User: What surface of this acyl carrier protein from Bacillaceae does the minibinder cover?
Target: MTNSQKIKEVLVQLKTEVQTIDSDASWGKAIEKHDLILIGENFNKIDSIEFCHSLKEIHNIDISYGDLLQIIPTLCDSLNMKNEPAFFGEDTSKLAGYYIELF
Starting binder: MSDKEELLENLRKKFKRIIEELDKADDIEEAYAIIRSFFYIARELAPYKEDFKDIVKEKFKDLEEVAKKKGYIFIVKELNN

Computed backbone of the complex, before any changes:
Amino acid sequence: MTNSQKIKEVLVQLKTEVQTIDSDASWGKAIEKHDLILIGENFNKIDSIEFCHSLKEIHNIDISYGDLLQIIPTLCDSLNMKNEPAFFGEDTSKLAGYYIELF
Amino acid sequence: MSDKEELLENLRKKFKRIIEELDKADDIEEAYAIIRSFFYIARELAPYKEDFKDIVKEKFKDLEEVAKKKGYIFIVKELNN
């Protein structure tokens, strides 16, 4: 199985589990399980550098940050997930990351 | 330990880990992404509950210390505004 397919499956898992968050307790458990801070009113927003950490440390998917950034738009499109690019300062030619909305 | 106290402790651990990753970062692009992530998360948490404001304020001081040590304080100043 490719890293791209493995990461796609992690995004689907996160989407499903995050939708069950209904309390401070369930929110905290999800954060601890994935070592990933889940933010937004619906706890559905993550950022790519924290996601990369979670992939490596929790899901044992060894991917460089640069490689992850290359595949996020395609993965999000295939899952109908919104993403927003983040740039280094004012230089929109240099991508720093993505913010991902799991739903 | 109450559910709230456990959540606050988990958040402190996550911020601590983010700051540790900044300390380990080997290049400016990684450091920039980490510091940007800190501010993104902090801005979404701080209005939510008063206790989150205290955690963010505490961890921002820690972030500044590490950024200053590594020569990245200019990134903190840029993104804090």
């Amino acid at each position: 199985m490719t890293n791209s397919q493995k990461i796609k499956e992690v995004l689907v898992q996160l989407k499903t589990e995050v939708q069950t968050i209904d309390s401070d307790a369930s929110w905290g458990k999800a954060i601890e399980k994935h070592d990933l801070i889940l933010i937004g009113e619906n706890f559905n927003k993550i950022d790519s550098i924290e996601f990369c950490h979670s992939l490596k440390e929790i899901h044992n998917i060894d991917i460089s940050y640069g490689d992850l950034l290359q595949i996020i738009p395609t993965l999000c499109d295939s899952l109908n997930m919104k993403n927003e690019p983040a740039f280094f300062g004012e230089d929109t030619s240099k991508l720093a990351g993505y913010y991902i909305e799991l739903f | 330990m109450s559910d709230k106290e456990e959540l606050l402790e988990n958040l402190r651990k996550k911020f601590k880990r983010i700051i540790e990753e900044l300390d380990k970062a080997d290049d400016i692009e990684e450091a920039y992404a980490i510091i940007r992530s800190f501010f993104y998360i902090a801005r979404e948490l701080a209005p939510y509950k008063e206790d989150f404001k205290d955690i963010v304020k505490e961890k921002f001081k820690d972030l500044e210390e590490v950024a200053k040590k590594k020569g990245y304080i200019f990134i903190v100043k840029e993104l804090n505004n």

Model: The binder's first helix runs along target W27, I31, D35 and I37. Its second crosses a patch around target I39, D47 and I49 and reaches A86, F88 and Y99. The surface mixes hydrophobic side chains with acidic ones. All structures and outcomes here are computer predictions, with no binding measurements behind them.

User: Taking the starting binder as the running best, what if it gets A to V at position 33 and L to A at position 45?

Model: In the second helix, binder A33 rests against target I49 and Y65, and binder L45 against target W27. The pair is predicted to impair binding severely, and no reliable bound arrangement emerges. Valine may crowd a tight spot while alanine withdraws hydrophobic contact, but their effects cannot be separated.

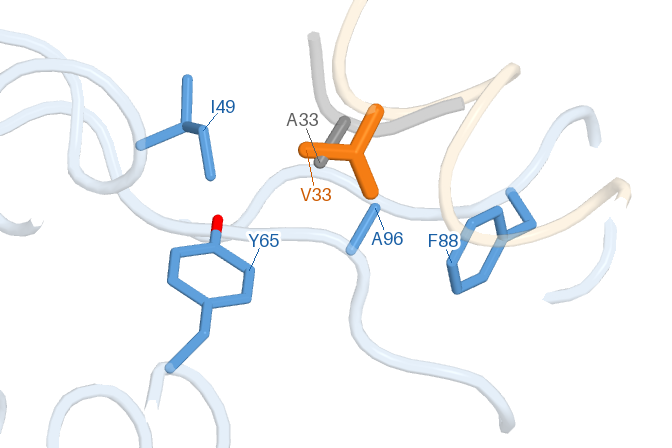
A to V at position 33 near target I49, Y65, F88 and A96, with the old side chain gray, the new one orange and target residues blue. Dashes in these pictures mark polar contacts in a single prediction; the discussion ignores those that don't recur across predictions.

User: What about Y to H at position 48?

Model: Binder Y48, in the second helix, has no lasting contact with the target. Predicted binding is essentially unchanged. Histidine finds no partner either, which probably explains the indifference, and the starting design stays.

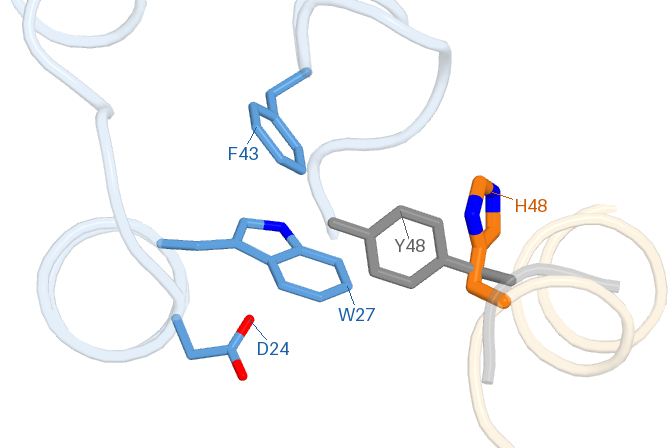
Y to H at position 48, with target D24, W27 and F43.

User: And S to A at position 37?

Model: Binder S37, in the second helix, hydrogen-bonds to target D47. The modelled interaction gets stronger, making this mutant the running best. Alanine sits against D47, and binder R36 gains a hydrogen bond to target Y99. Alanine favors helices and costs less to strip of water, which may outweigh the lost bond.

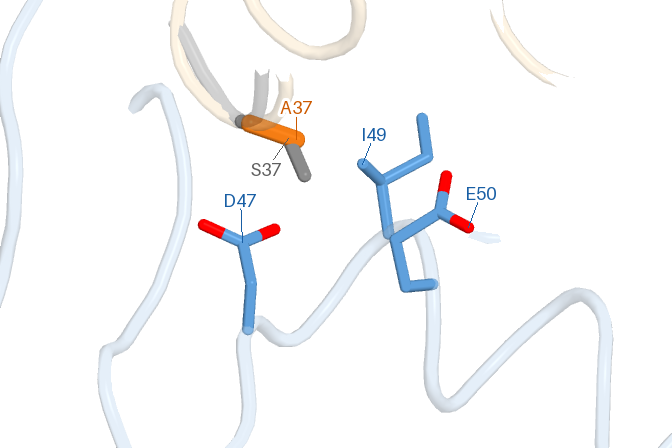
S to A at position 37, with target D47, I49 and E50.

User: How does R to V at position 36 fare, with E to D at position 44?

Model: In the second helix, binder R36 lies against target A86 and hydrogen-bonds to Y99, while binder E44 touches target I39. Predicted binding is sharply reduced. Aspartate keeps the I39 contact, but valine only grazes A86 and Y99. Losing arginine's reach is the likelier cause, though both new residues also suit helices less well.

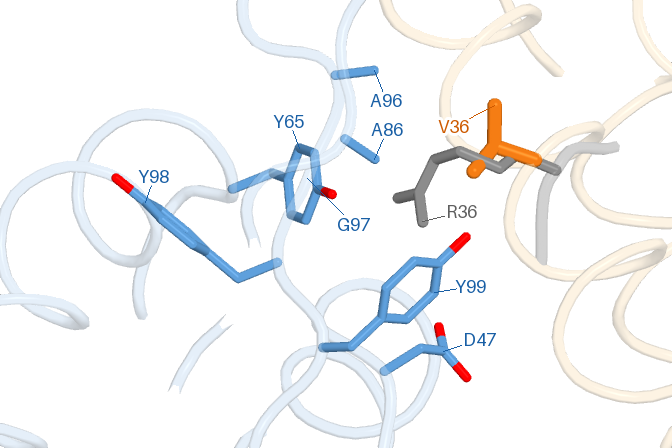
R to V at position 36, with target D47, Y65, A86, A96 and Y99.

User: Suppose K to R at position 14 comes with R to A at position 36.

Model: Binder K14, in the first helix, forms salt bridges with target D35 and E50, bonds to the D35 backbone and touches I37. Binder R36 meets target A86 and Y99. The modelled interaction gets weaker. R14 keeps the D35 bridge and touches target I31, while A36 scarcely reaches Y99. Shortening position 36 again looks costly, although it is not changed alone.

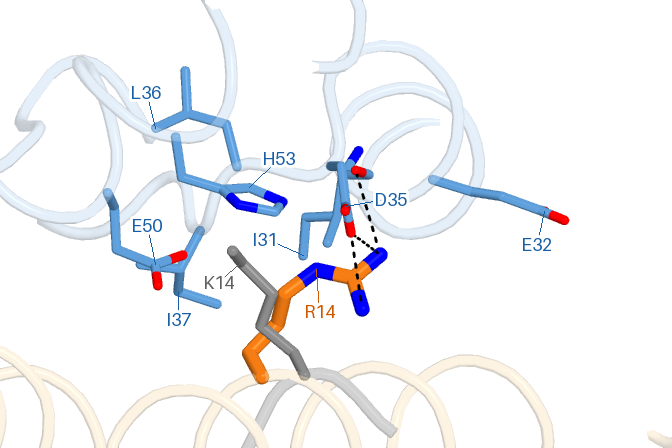
K to R at position 14, with target I31, D35, I37, E50 and H53.

User: What about K to R at position 14 with F to H at position 60?

Model: Binder K14 bridges to target D35 and E50, whereas binder F60, in the third helix, makes no consistent target contact. This pair is predicted to improve binding greatly and becomes the running best. R14 lies across target I31, D35 and I37, retaining the D35 bridge, and binder R17 gains a hydrogen bond to the D35 backbone. Arginine's broad, charged end plausibly suits an acid flanked by hydrophobic residues. H60 stays off the interface but could act through the fold, so neither change gets sole credit.

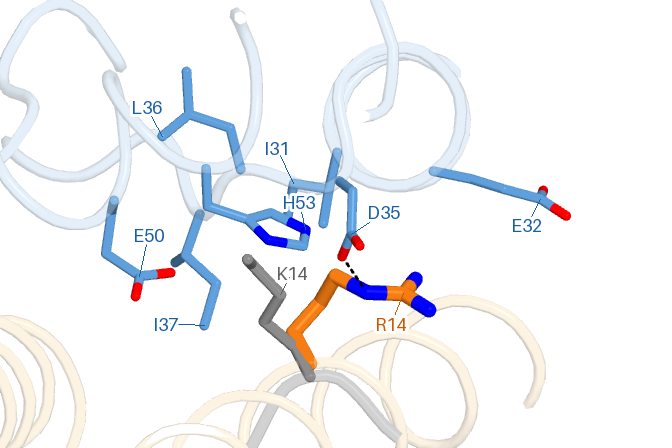
K to R at position 14 beside target I31, D35, I37, E50 and H53.

User: What happens with K to L at position 4 and I to P at position 34?

Model: Both have only glancing contacts, binder K4 with target D24 and binder I34 with target I49. Predicted binding falls steeply. The replacements remain as marginal, but binder N10 and Y32 lose hydrogen bonds to the target backbone, and binder A33 leaves target Y65. Proline cannot donate a helical hydrogen bond, so distortion of the second helix is the main suspect.

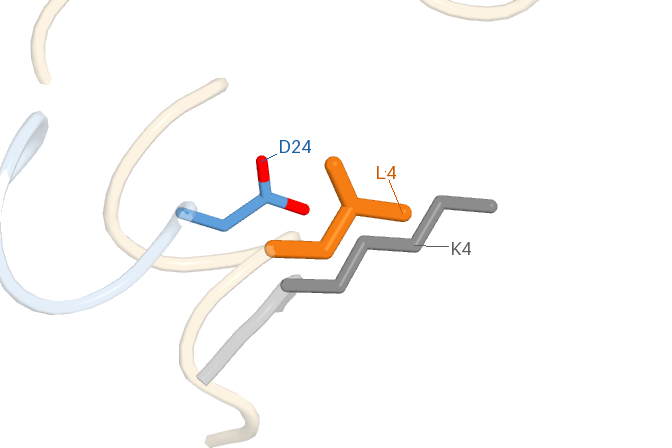
K to L at position 4, with target D24.

User: And A to L at position 33?

Model: Binder A33 nestles against target I49 and Y65. The modelled interaction gets much weaker. Leucine also reaches target F88 and A96, yet binder L11, R17 and A37 lose contacts with target I37, the D35 backbone and D47, respectively. The extra bulk probably shifts the binder, consistent with the earlier mutant carrying valine here.

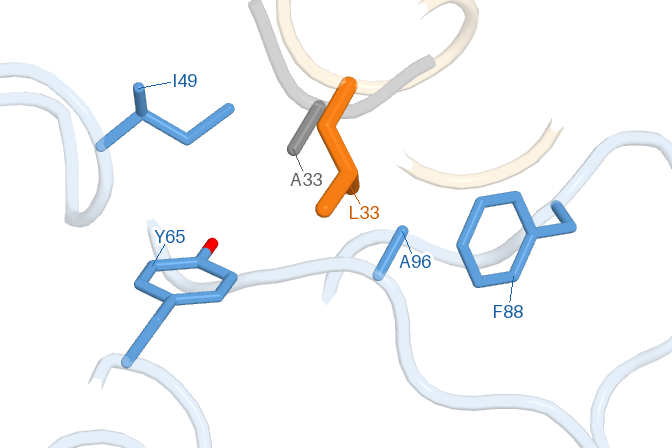
A to L at position 33, with target I49, Y65, F88 and A96.

User: What does I to F at position 18 do?

Model: Binder I18, in the first helix, leans on target E50. The change is predicted to impair binding. Phenylalanine still touches E50, but binder A37 and Y40 lose target D47, and binder A33 loses target Y65. The larger ring may nudge the neighboring helix out of place.

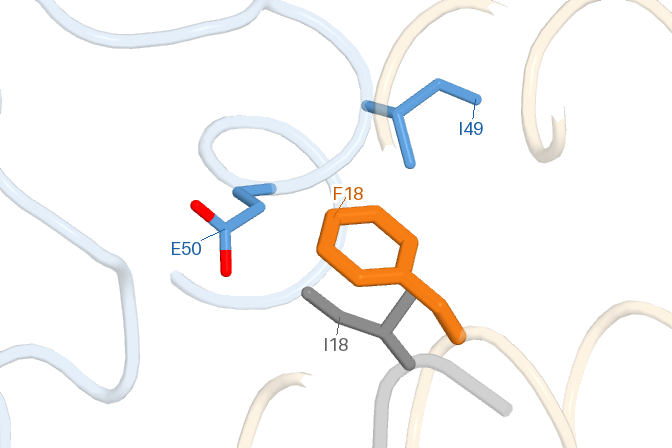
I to F at position 18, with target I49 and E50.

User: How about Y to H at position 48 with F to E at position 74?

Model: Neither binder Y48 nor F74, in the fourth helix, touches the target consistently. Predicted binding stays about level, so the running best stands. The replacements remain uninvolved too. Elsewhere, binder E29 meets target K94 and binder E44 bridges to target K45, without evident benefit.

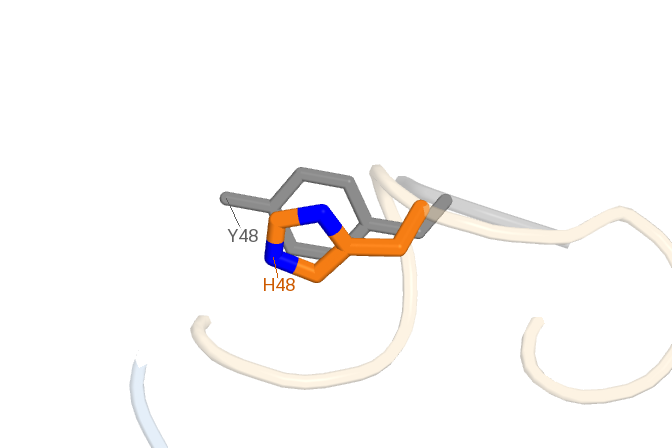
Y to H at position 48, with no target residue near enough to draw.

User: What if the mutant has L to Y at position 7 and F to Y at position 52?

Model: Binder L7, in the first helix, and F52, in the third, both lie against target W27, and L7 also meets D24. Predicted binding is reduced. Both tyrosines keep these contacts and Y7 hydrogen-bonds to D24, but binder R17 loses its bonds to target E50, H53 and the D35 backbone. The larger, more polar pair may shift the first helix, though either change could be responsible.

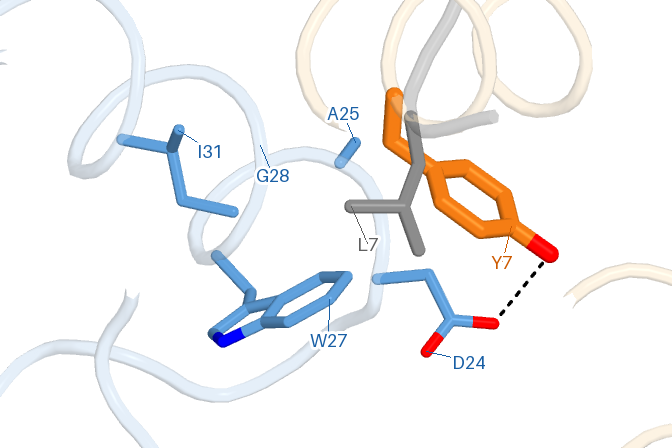
L to Y at position 7, with target D24, A25, W27, G28 and I31.

User: And R to V at position 36 with Y to K at position 40?

Model: Binder R36 contacts target A86 and Y99, and binder Y40, a turn along the helix, covers target I39, D47 and Y99. The modelled interaction weakens drastically. K40 bridges to target E84 and keeps Y99 but gives up I39 and D47, while V36 just brushes A86. A new salt bridge apparently cannot make up for the contacts lost at both positions.

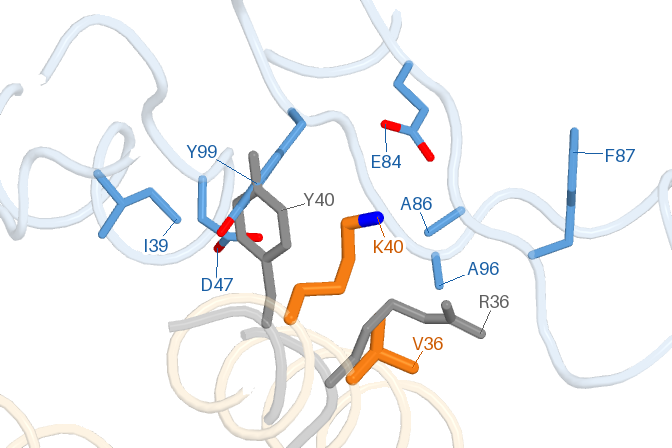
Y to K at position 40 and R to V at position 36, with target I39, D47, E84, A86 and Y99.

User: What comes of R to E at position 17 and R to F at position 36?

Model: Binder R17, in the first helix, bridges to target D35 and E50 and hydrogen-bonds to H53. Binder R36 bonds to target Y99 and touches A86. These changes are predicted to impair binding heavily, leaving no trustworthy placement of the binder. Glutamate would face a pair of acids, and phenylalanine cannot supply arginine's hydrogen bond, so either could contribute.

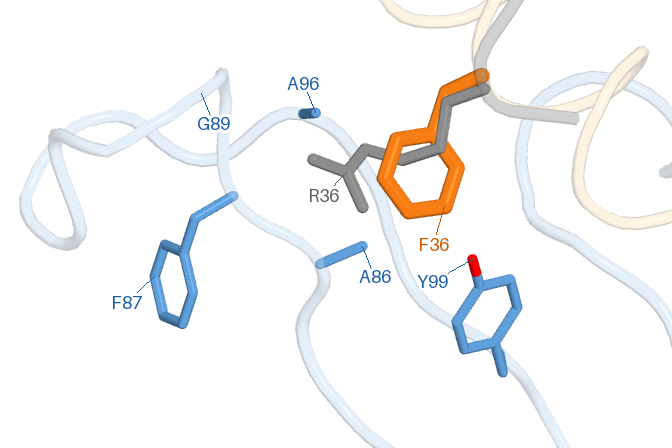
R to F at position 36, with target A86, F87, G89, A96 and Y99.

User: What about Y to F at position 32?

Model: Binder Y32, in the second helix, rests on target F88 and A96 and hydrogen-bonds to the G89 backbone. The modelled interaction gets weaker. Phenylalanine preserves the ring contacts but loses that bond, and binder A33 slips off target Y65. The hydroxyl probably helps anchor this end of the helix.

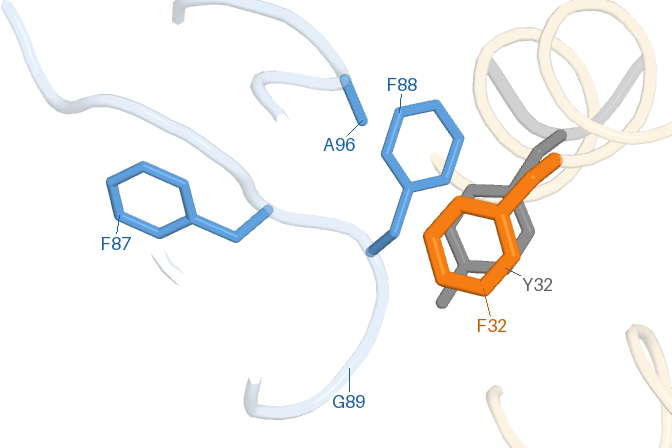
Y to F at position 32, with target F87, F88, G89 and A96.

User: How does K to L at position 4 fare alongside F to E at position 74?

Model: Binder K4 skims target D24, and binder F74 has no regular target partner. Predicted binding is improved, and this mutant becomes the running best. L4 still only skims D24 and E74 stays clear of the target, although binder Y48 now settles against target W27. The contacts at the changed positions do not explain the gain, and neither change is tested alone.

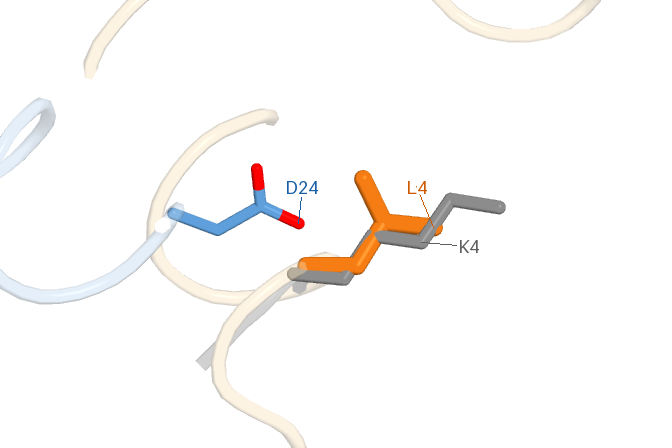
K to L at position 4 beside target D24.

User: And L to I at position 11?

Model: Binder L11, in the first helix, presses on target I37. The change is predicted to impair binding. Isoleucine only grazes target I31 and I37, while binder R14 loses I31 and binder Y48 loses target W27. Branching next to the backbone probably fits less well than leucine's shape.

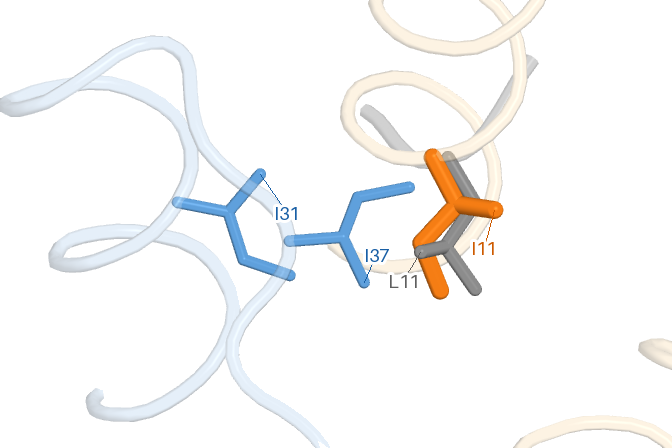
L to I at position 11, with target I31 and I37.

User: What does E to S at position 20 do?

Model: Binder E20, in the first helix, has no persistent target contact. Predicted binding hardly moves. Serine makes none either, so this position appears to matter little for recognition, and the running best is kept.

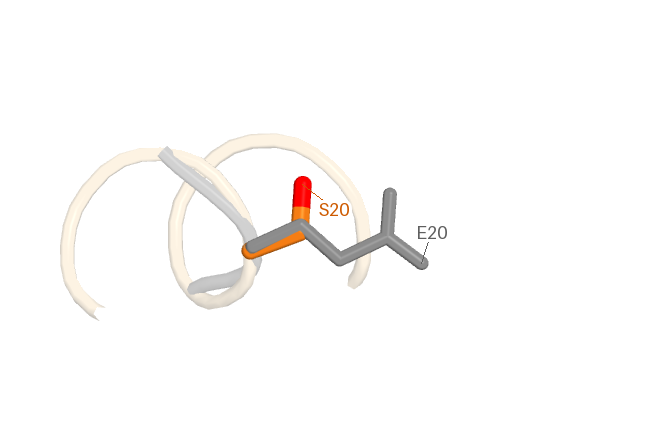
E to S at position 20, with no target residue close enough to show.

User: What about R to V at position 36 with Y to H at position 48?

Model: By now binder R36 bridges to target D47, touches A86, and hydrogen-bonds to Y99 and the A96 backbone. Binder Y48 lies on target W27 and bonds to the backbone of G40 and E41. Predicted binding is greatly reduced. Both replacements keep only faint contacts, and binder A37 and Y40 lose target D47. Every mutant lacking R36 fares worse, which points to that loss, but histidine may also cost something now that Y48 is engaged.

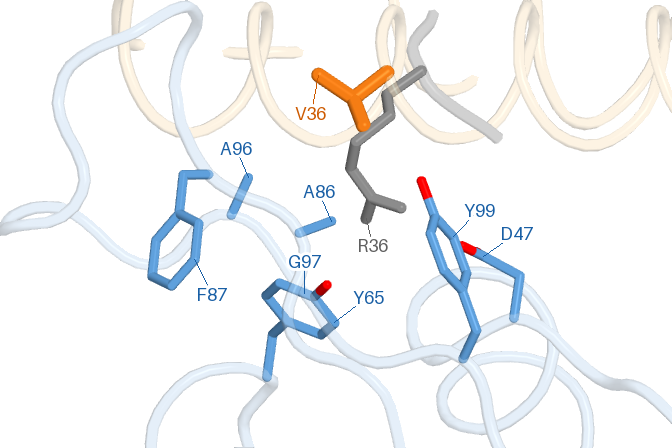
R to V at position 36, with target D47, Y65, A86, A96 and Y99.

User: Which design comes out best, and what does this target want?

Model: The best carries S to A at position 37, K to R at position 14, F to H at position 60, K to L at position 4 and F to E at position 74. Its predicted binding is far stronger than the starting design's, and its interface is modelled with confidence.
Best binder: MSDLEELLENLRKRFKRIIEELDKADDIEEAYAIIRAFFYIARELAPYKEDFKDIVKEKHKDLEEVAKKKGYIEIVKELNN

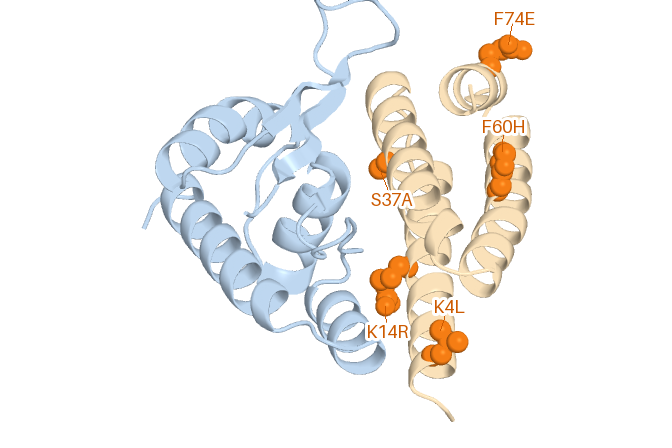
The final complex, with the target pale blue, the binder pale orange and side chains that differ from the start as orange spheres.

The predictions favor long, positive side chains facing the target's acids: binder R14 at D35, binder R17 between D35, E50 and H53, and binder R36 reaching D47 and Y99. The evidence for these comes from paired changes.

They favor alanine at binder positions 33 and 37, where the second helix approaches target I49, Y65 and D47. Tyrosine suits position 32, bonding to the target's G89 backbone, and appears to suit position 40, over target I39 and Y99. Binder L11 fits target I37, while binder L7, L45, Y48 and F52 gather around target W27.

They argue against extra bulk at binder positions 18 and 33, isoleucine at 11 and loss of the hydroxyl at 32. Less directly, they discourage replacing R36, putting an acid at 17 or placing proline within the second helix.